Biochemist: The target is a response regulatory domain-containing protein from Nitrospirota, possibly just one domain of it, and the binder is a 90-residue minibinder.

Target: MKILVVDDNKENLKLLNIIVESGGHITILARDGEEAVETAKREIPDLILMDIRMPKMDGIEAAKILKSEQSTAKIPIIALTAYAMIEEEEKLGKEWFDGYLTKPAGVKDILEVIDEITQQKGERYDTTD

Starting binder: GMSIYLRIRVDDETFEATVSSAEELVKFVKEVIKDFFEDEENLQRALELLDDEETAEKIWEIAQEYYEEGQSPNKVAAAILQELLNELNQ

Backbone model:
């Protein structure tokens, strides 16, 4: 799959890229919400893995924009969230995300949630190498 | 002993090795992180952490656990890098 990974920290972004690629996926990278929106519109990824807390445009704002645009509205978005922020995120942005991962999320946890969400697409699950 | 094959791609470069000790694993990880870290201070801190015996034993334990679970070489390497980043933030 083609997965857009969004995180404002360069090293976190590299680690997430490595983790997602280890599951056999192709990654696209963005470092803030504005870049995520622009990149998603251009690349039309199969799924977005997005950190909620970012400077400038945060992940909730980016998710709202993407879900409001016809070309990107159907792309699943998984939120990466800090453990302490779960209650606030339920109030502010739960309806804009298709899944959640609580930081720190392990390699296996990240890959499992990606697999869970992609099963809803109903195509091409038998071609893993 | 146990030999663990590791393979990881960072920025279009592929690193691979078979390691059979914490010392060999540390040598491999040191090569990988030179391309992984872009901030020189973070790179230097990571290199210093890898010289710490407790850190070396911890990442060797992670490698063994993932290997025993049948995880791919890529996932083993990813888990080790994740642990190193967690240590840097402590």

What is the site like?

Structural biologist: It is mostly helical. The target's Leu15, Ile18, Ile19, Val107 and Leu111 offer hydrophobic surface, alongside charged Lys10, Glu11, Lys14, Glu21 and Lys108 and polar Asn12 and Ser22. All structures and binding effects here are computed, not measured, and may be mistaken.

Biochemist: The first round makes the binder replacements E69G, S72T and L85Y. What happens?

Structural biologist: The variant outperforms the start in silico and becomes the baseline. On helix 4, Tyr85 keeps leucine's contacts with the target's Glu11 and Leu15 and also reaches Asn12. Binder Glu38 and Asp39 gain backbone-mediated hydrogen bonds with Glu11. Gly69 gives up a salt bridge to target Lys108, while Thr72, like serine, only grazes Ser22. The larger ring may help, but no replacement is isolated.

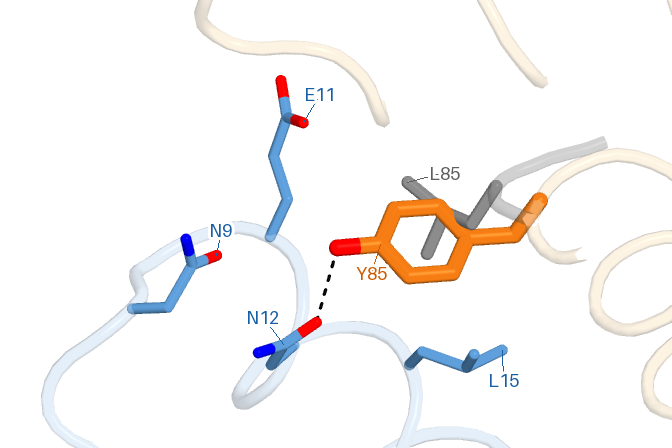
L85Y near target Asn9, Glu11, Asn12 and Leu15, with the old side chain gray, the new one orange and target residues blue. Here and below, any dashes link polar atoms that lie close in one sampled model; a bond that most other predictions lack is treated as absent in the text.

Biochemist: What about F36D, F37T and N86D?

Structural biologist: They score far below the baseline, with no reliable pose. Phe36 on helix 1 had rested against the target's Lys14, Leu15 and Ile18, and neighboring Phe37 against Glu11; Asn86 was peripheral. Putting charge against hydrophobic surface is a plausible cause.

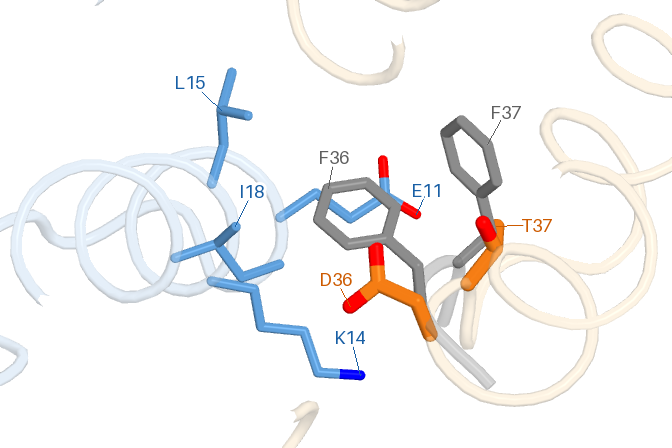
F36D and F37T laid onto the earlier design's pose, with target Glu11, Lys14, Leu15 and Ile18.

Biochemist: And L81Y, on helix 4?

Structural biologist: It is strongly disfavored by the calculation, and the binder's placement becomes uncertain. Leu81 sits against target Leu15, where an aromatic ring probably fits poorly.

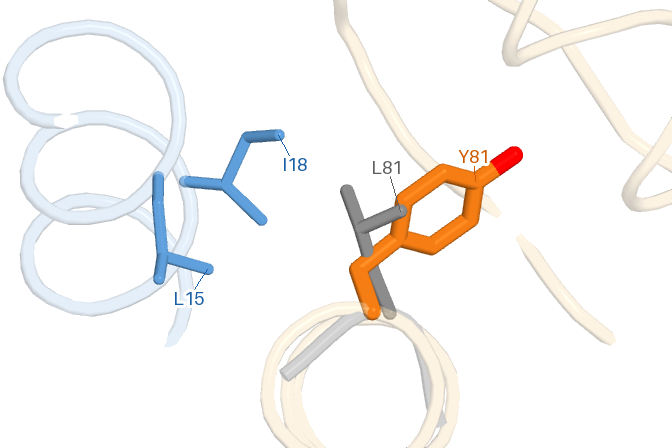
L81Y beside target Leu15 and Ile18.

Biochemist: How does N74D fare?

Structural biologist: The modelled interaction gets stronger, so Asp74 joins the baseline. This helix 4 residue touches target Ser22 just as asparagine did. It adds negative charge with little change in shape, but the contacts don't explain the gain.

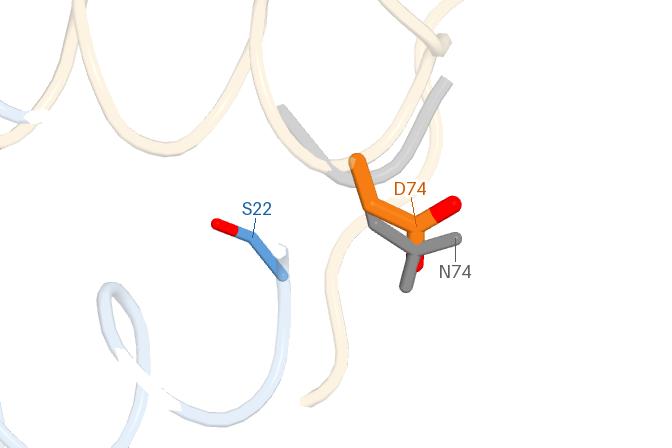
N74D beside target Ser22.

Biochemist: What does Y66V do on helix 3?

Structural biologist: It underperforms in silico. Tyrosine lies against the target's Lys108, whereas valine makes no lasting contact, presumably because it is too short.

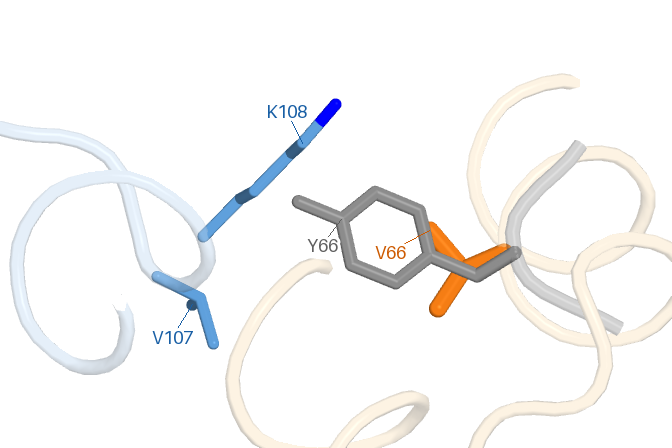
Y66V near target Val107 and Lys108.

Biochemist: And V10L, in strand 1?

Structural biologist: That is computed to be unfavorable. Valine only brushes target Lys14 and Ile18. Leucine presses on Lys14, and binder Phe36 gains contact with Glu11, but the binder loses Arg9's salt bridge to Glu21 and Glu38's packing on Glu11. The added bulk may shift its neighbors.

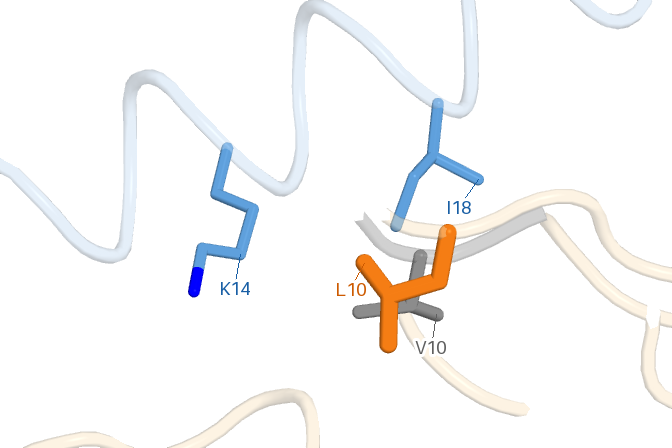
V10L near target Lys14 and Ile18.

Biochemist: What comes of the loop replacement Q71N?

Structural biologist: It scores level with the baseline, which stays. The shorter asparagine lets go of target Lys108, suggesting that glutamine's contact there contributes little.

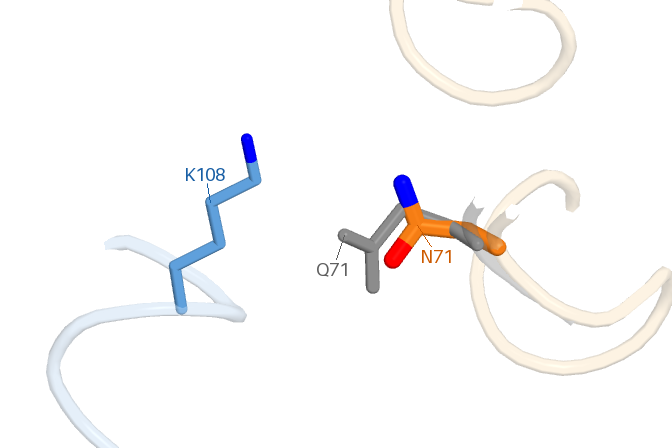
Q71N near target Lys108.

Biochemist: The next round combines F37K, K75H and Q82S.

Structural biologist: The modelled interaction gets much weaker, and no dependable pose emerges. Phe37 had touched the target's Glu11, and Lys75 its Ser22 and Leu111. Gln82, on helix 4, had lain against Leu15, Ile19 and Gly106 while hydrogen bonding to the backbone of Ala105 and Val107. Serine probably cannot span that distance, though the other replacements may matter too.

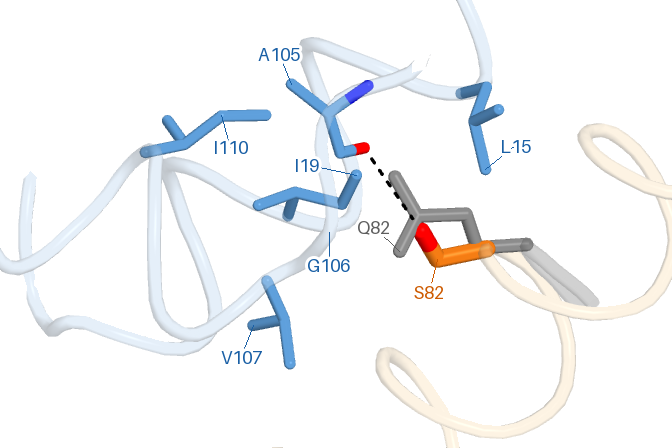
Q82S with target Leu15, Ile19, Ala105, Gly106, Val107 and Ile110.

Biochemist: How about F36L, K75F and A78W?

Structural biologist: They underperform badly in silico, again without a trustworthy pose. Leucine removes Phe36's ring from the target's Leu15 and Ile18, while large rings replace Lys75 beside Ser22 and little Ala78 against Ile19. Crowding along helix 4 is one possible explanation.

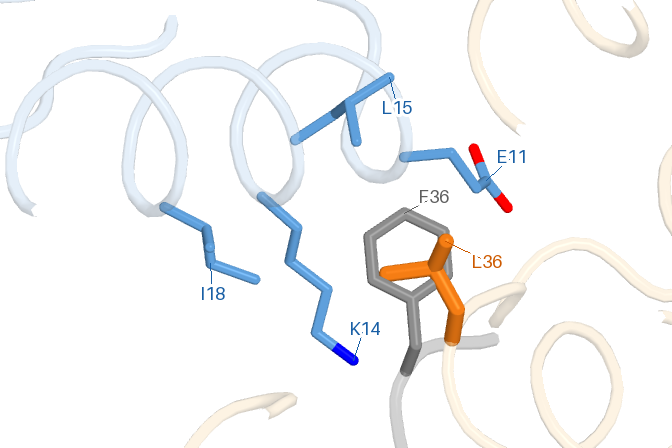
F36L with target Glu11, Lys14, Leu15 and Ile18.

Biochemist: And I8V, F36W and Y85N?

Structural biologist: The calculation heavily disfavors them. Val8 in strand 1 still meets target Ile18, which binder Val10 and Leu81 now contact too. However, Trp36 loses Leu15 and the backbone hydrogen bond to Lys14, and Asn85 keeps only Leu15, giving up Asn9, Glu11 and Asn12. Binder Asp35 and Glu38 also lose hydrogen bonds. Staying aromatic at 36 may not be enough, though the effects can't be separated.

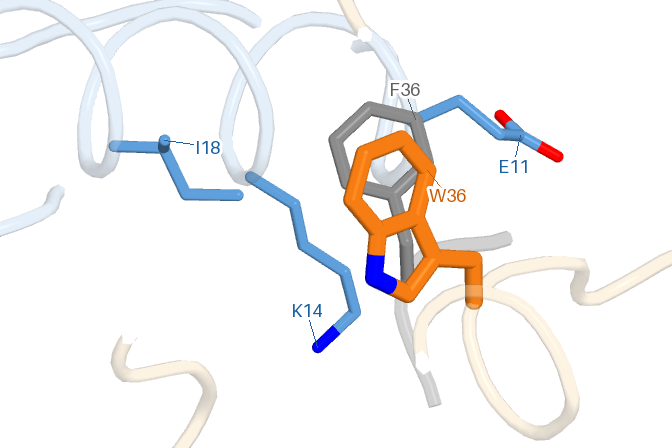
F36W with the old binder laid onto the new pose, near target Glu11, Lys14 and Ile18.

Biochemist: What does K75V give?

Structural biologist: It scores above the baseline and is carried forward. Valine keeps target Ser22 but loses Leu111. Elsewhere, binder Gln82 gains packing on Val107, and Glu38 stops packing on Glu11. A compact, uncharged side chain may let helix 4 settle better.

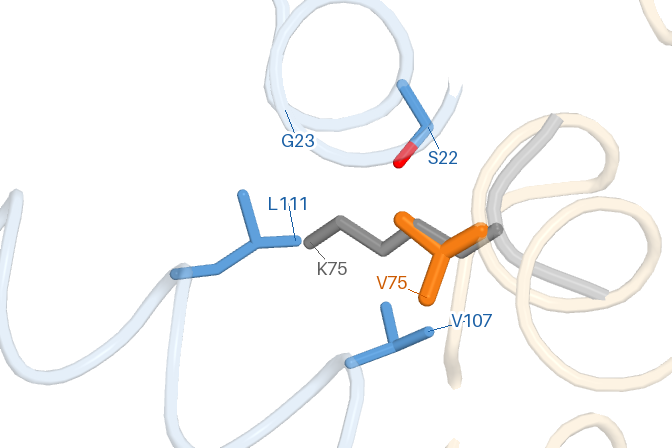
K75V with target Ser22, Gly23, Val107 and Leu111.

Biochemist: What about Q71Y?

Structural biologist: The modelled interaction is essentially unchanged, so Gln71 remains. Tyrosine touches target Lys108 as glutamine does. Together with the asparagine result, this suggests a tolerant position.

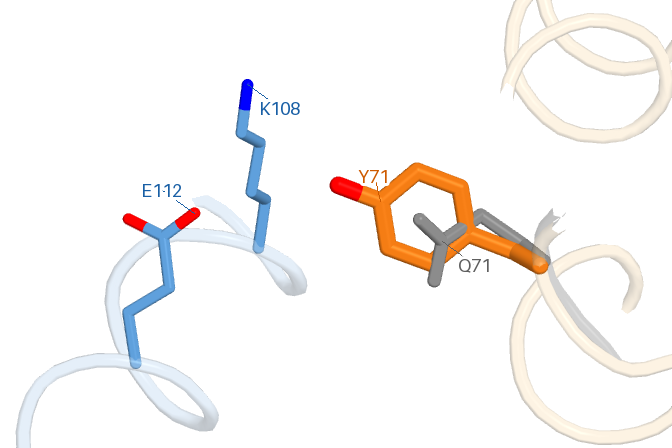
Q71Y near target Lys108 and Glu112.

Biochemist: How do R9Q, D74Q and L81F fare together?

Structural biologist: They are computed to be highly unfavorable. Neutral Gln9 in strand 1 cannot form arginine's salt bridge with target Glu21. Gln74 still touches Ser22 but drops the negative charge, and Phe81 only skims Leu15. Any of these could contribute.

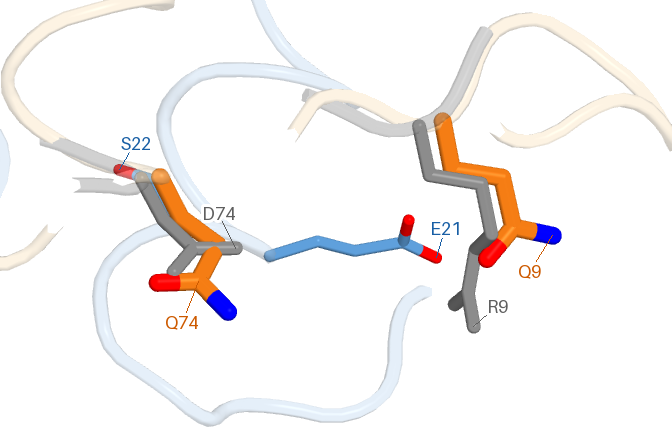
R9Q and D74Q near target Glu21 and Ser22.

Biochemist: And E38K, D39K and Y85S?

Structural biologist: That variant scores well below the baseline, a large drop. Loop residue Glu38 had salt bridges to the target's Lys10 and Lys14; lysine instead puts positive charge next to Lys14. Lys39 loses a faint contact with Glu11. Ser85 gives up tyrosine's packing and its hydrogen bonds to Asn12, hardly reaching Leu15. Repulsion and lost surface probably both count.

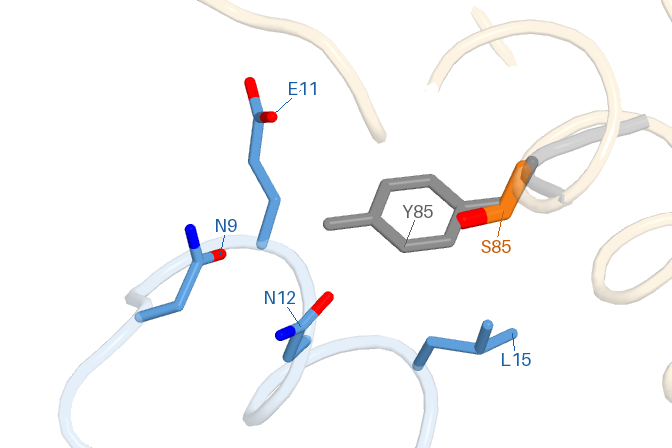
Y85S with target Asn9, Glu11, Asn12 and Leu15.

Biochemist: What does L81F do alone?

Structural biologist: The modelled interaction gets weaker. Despite being larger, phenylalanine makes less contact with target Leu15 than leucine does. As with tyrosine, a flat ring seems the wrong shape. The decline is smaller than with R9Q and D74Q included, so that pair likely added its own cost.

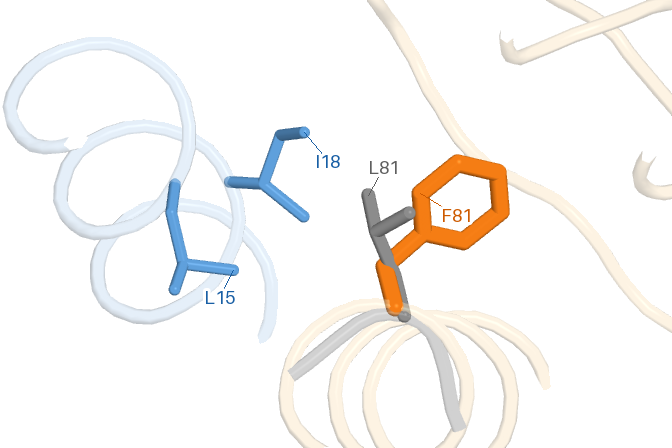
L81F beside target Leu15 and Ile18.

Biochemist: And R9I, F37N and N86K?

Structural biologist: The combination is strongly disfavored by the calculation. Ile9 forfeits the salt bridge to target Glu21, Asn37 loses Glu11, and position 86 stays clear of the target. Binder Leu81 also slips off Leu15, while Tyr85 loses its packing on Glu11 and its hydrogen bond to the Asn12 backbone. The disturbance seems to spread beyond the replaced residues.

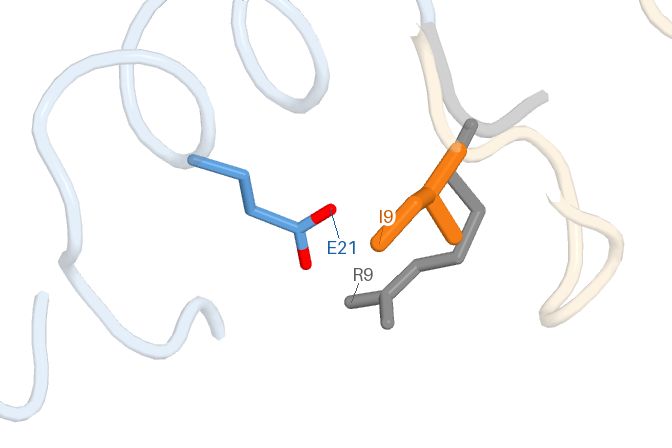
R9I near target Glu21.

Biochemist: Which design comes out best overall?

Structural biologist: The one carrying E69G, S72T, L85Y, N74D and K75V. It far outperforms the start in silico, and its interface is predicted with confidence.

Final binder: GMSIYLRIRVDDETFEATVSSAEELVKFVKEVIKDFFEDEENLQRALELLDDEETAEKIWEIAQEYYEGGQTPDVVAAAILQELYNELNQ

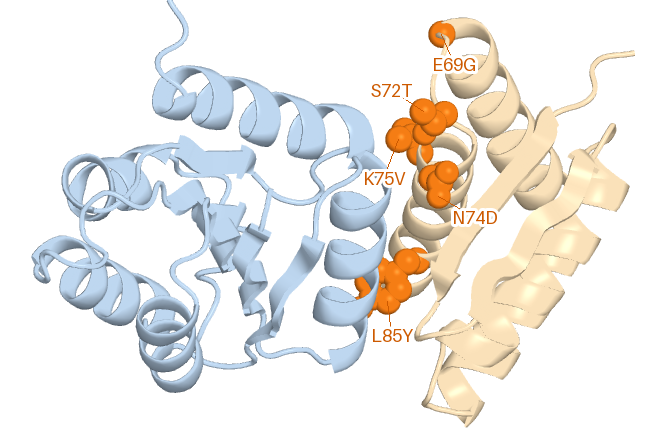
The final complex, with the target pale blue, the binder pale orange and side chains that differ from the start as orange spheres.

Biochemist: So what does this target want from a binder?

Structural biologist: The predictions favor covering the target's Leu15, Ile18 and Ile19 with well-fitted hydrophobic side chains: binder Ile8, Phe36, Ala78 and Leu81. Around them, the best design has Phe37 against Glu11, Gln82 reaching the backbone of Ala105 and Val107, and Tyr85 packing and hydrogen bonding at Asn12. Its charges complement the target's, with Asp11 facing Lys14, Glu38 facing Lys10 and Lys14, and Arg9 facing Glu21. Support for most of these comes from combined replacements or contacts alone.

Single replacements give firmer guidance. The predictions favor acidic Asp74 and compact Val75 beside target Ser22, and the long ring of Tyr66 against Lys108, while binder position 71 appears permissive. They argue against aromatic rings at 81, leucine's extra bulk at 10 and shortening 66. Less certainly, they also warn against positive charge at 38, removing Arg9, replacing Phe36 or Phe37, and shrinking Gln82 or Tyr85.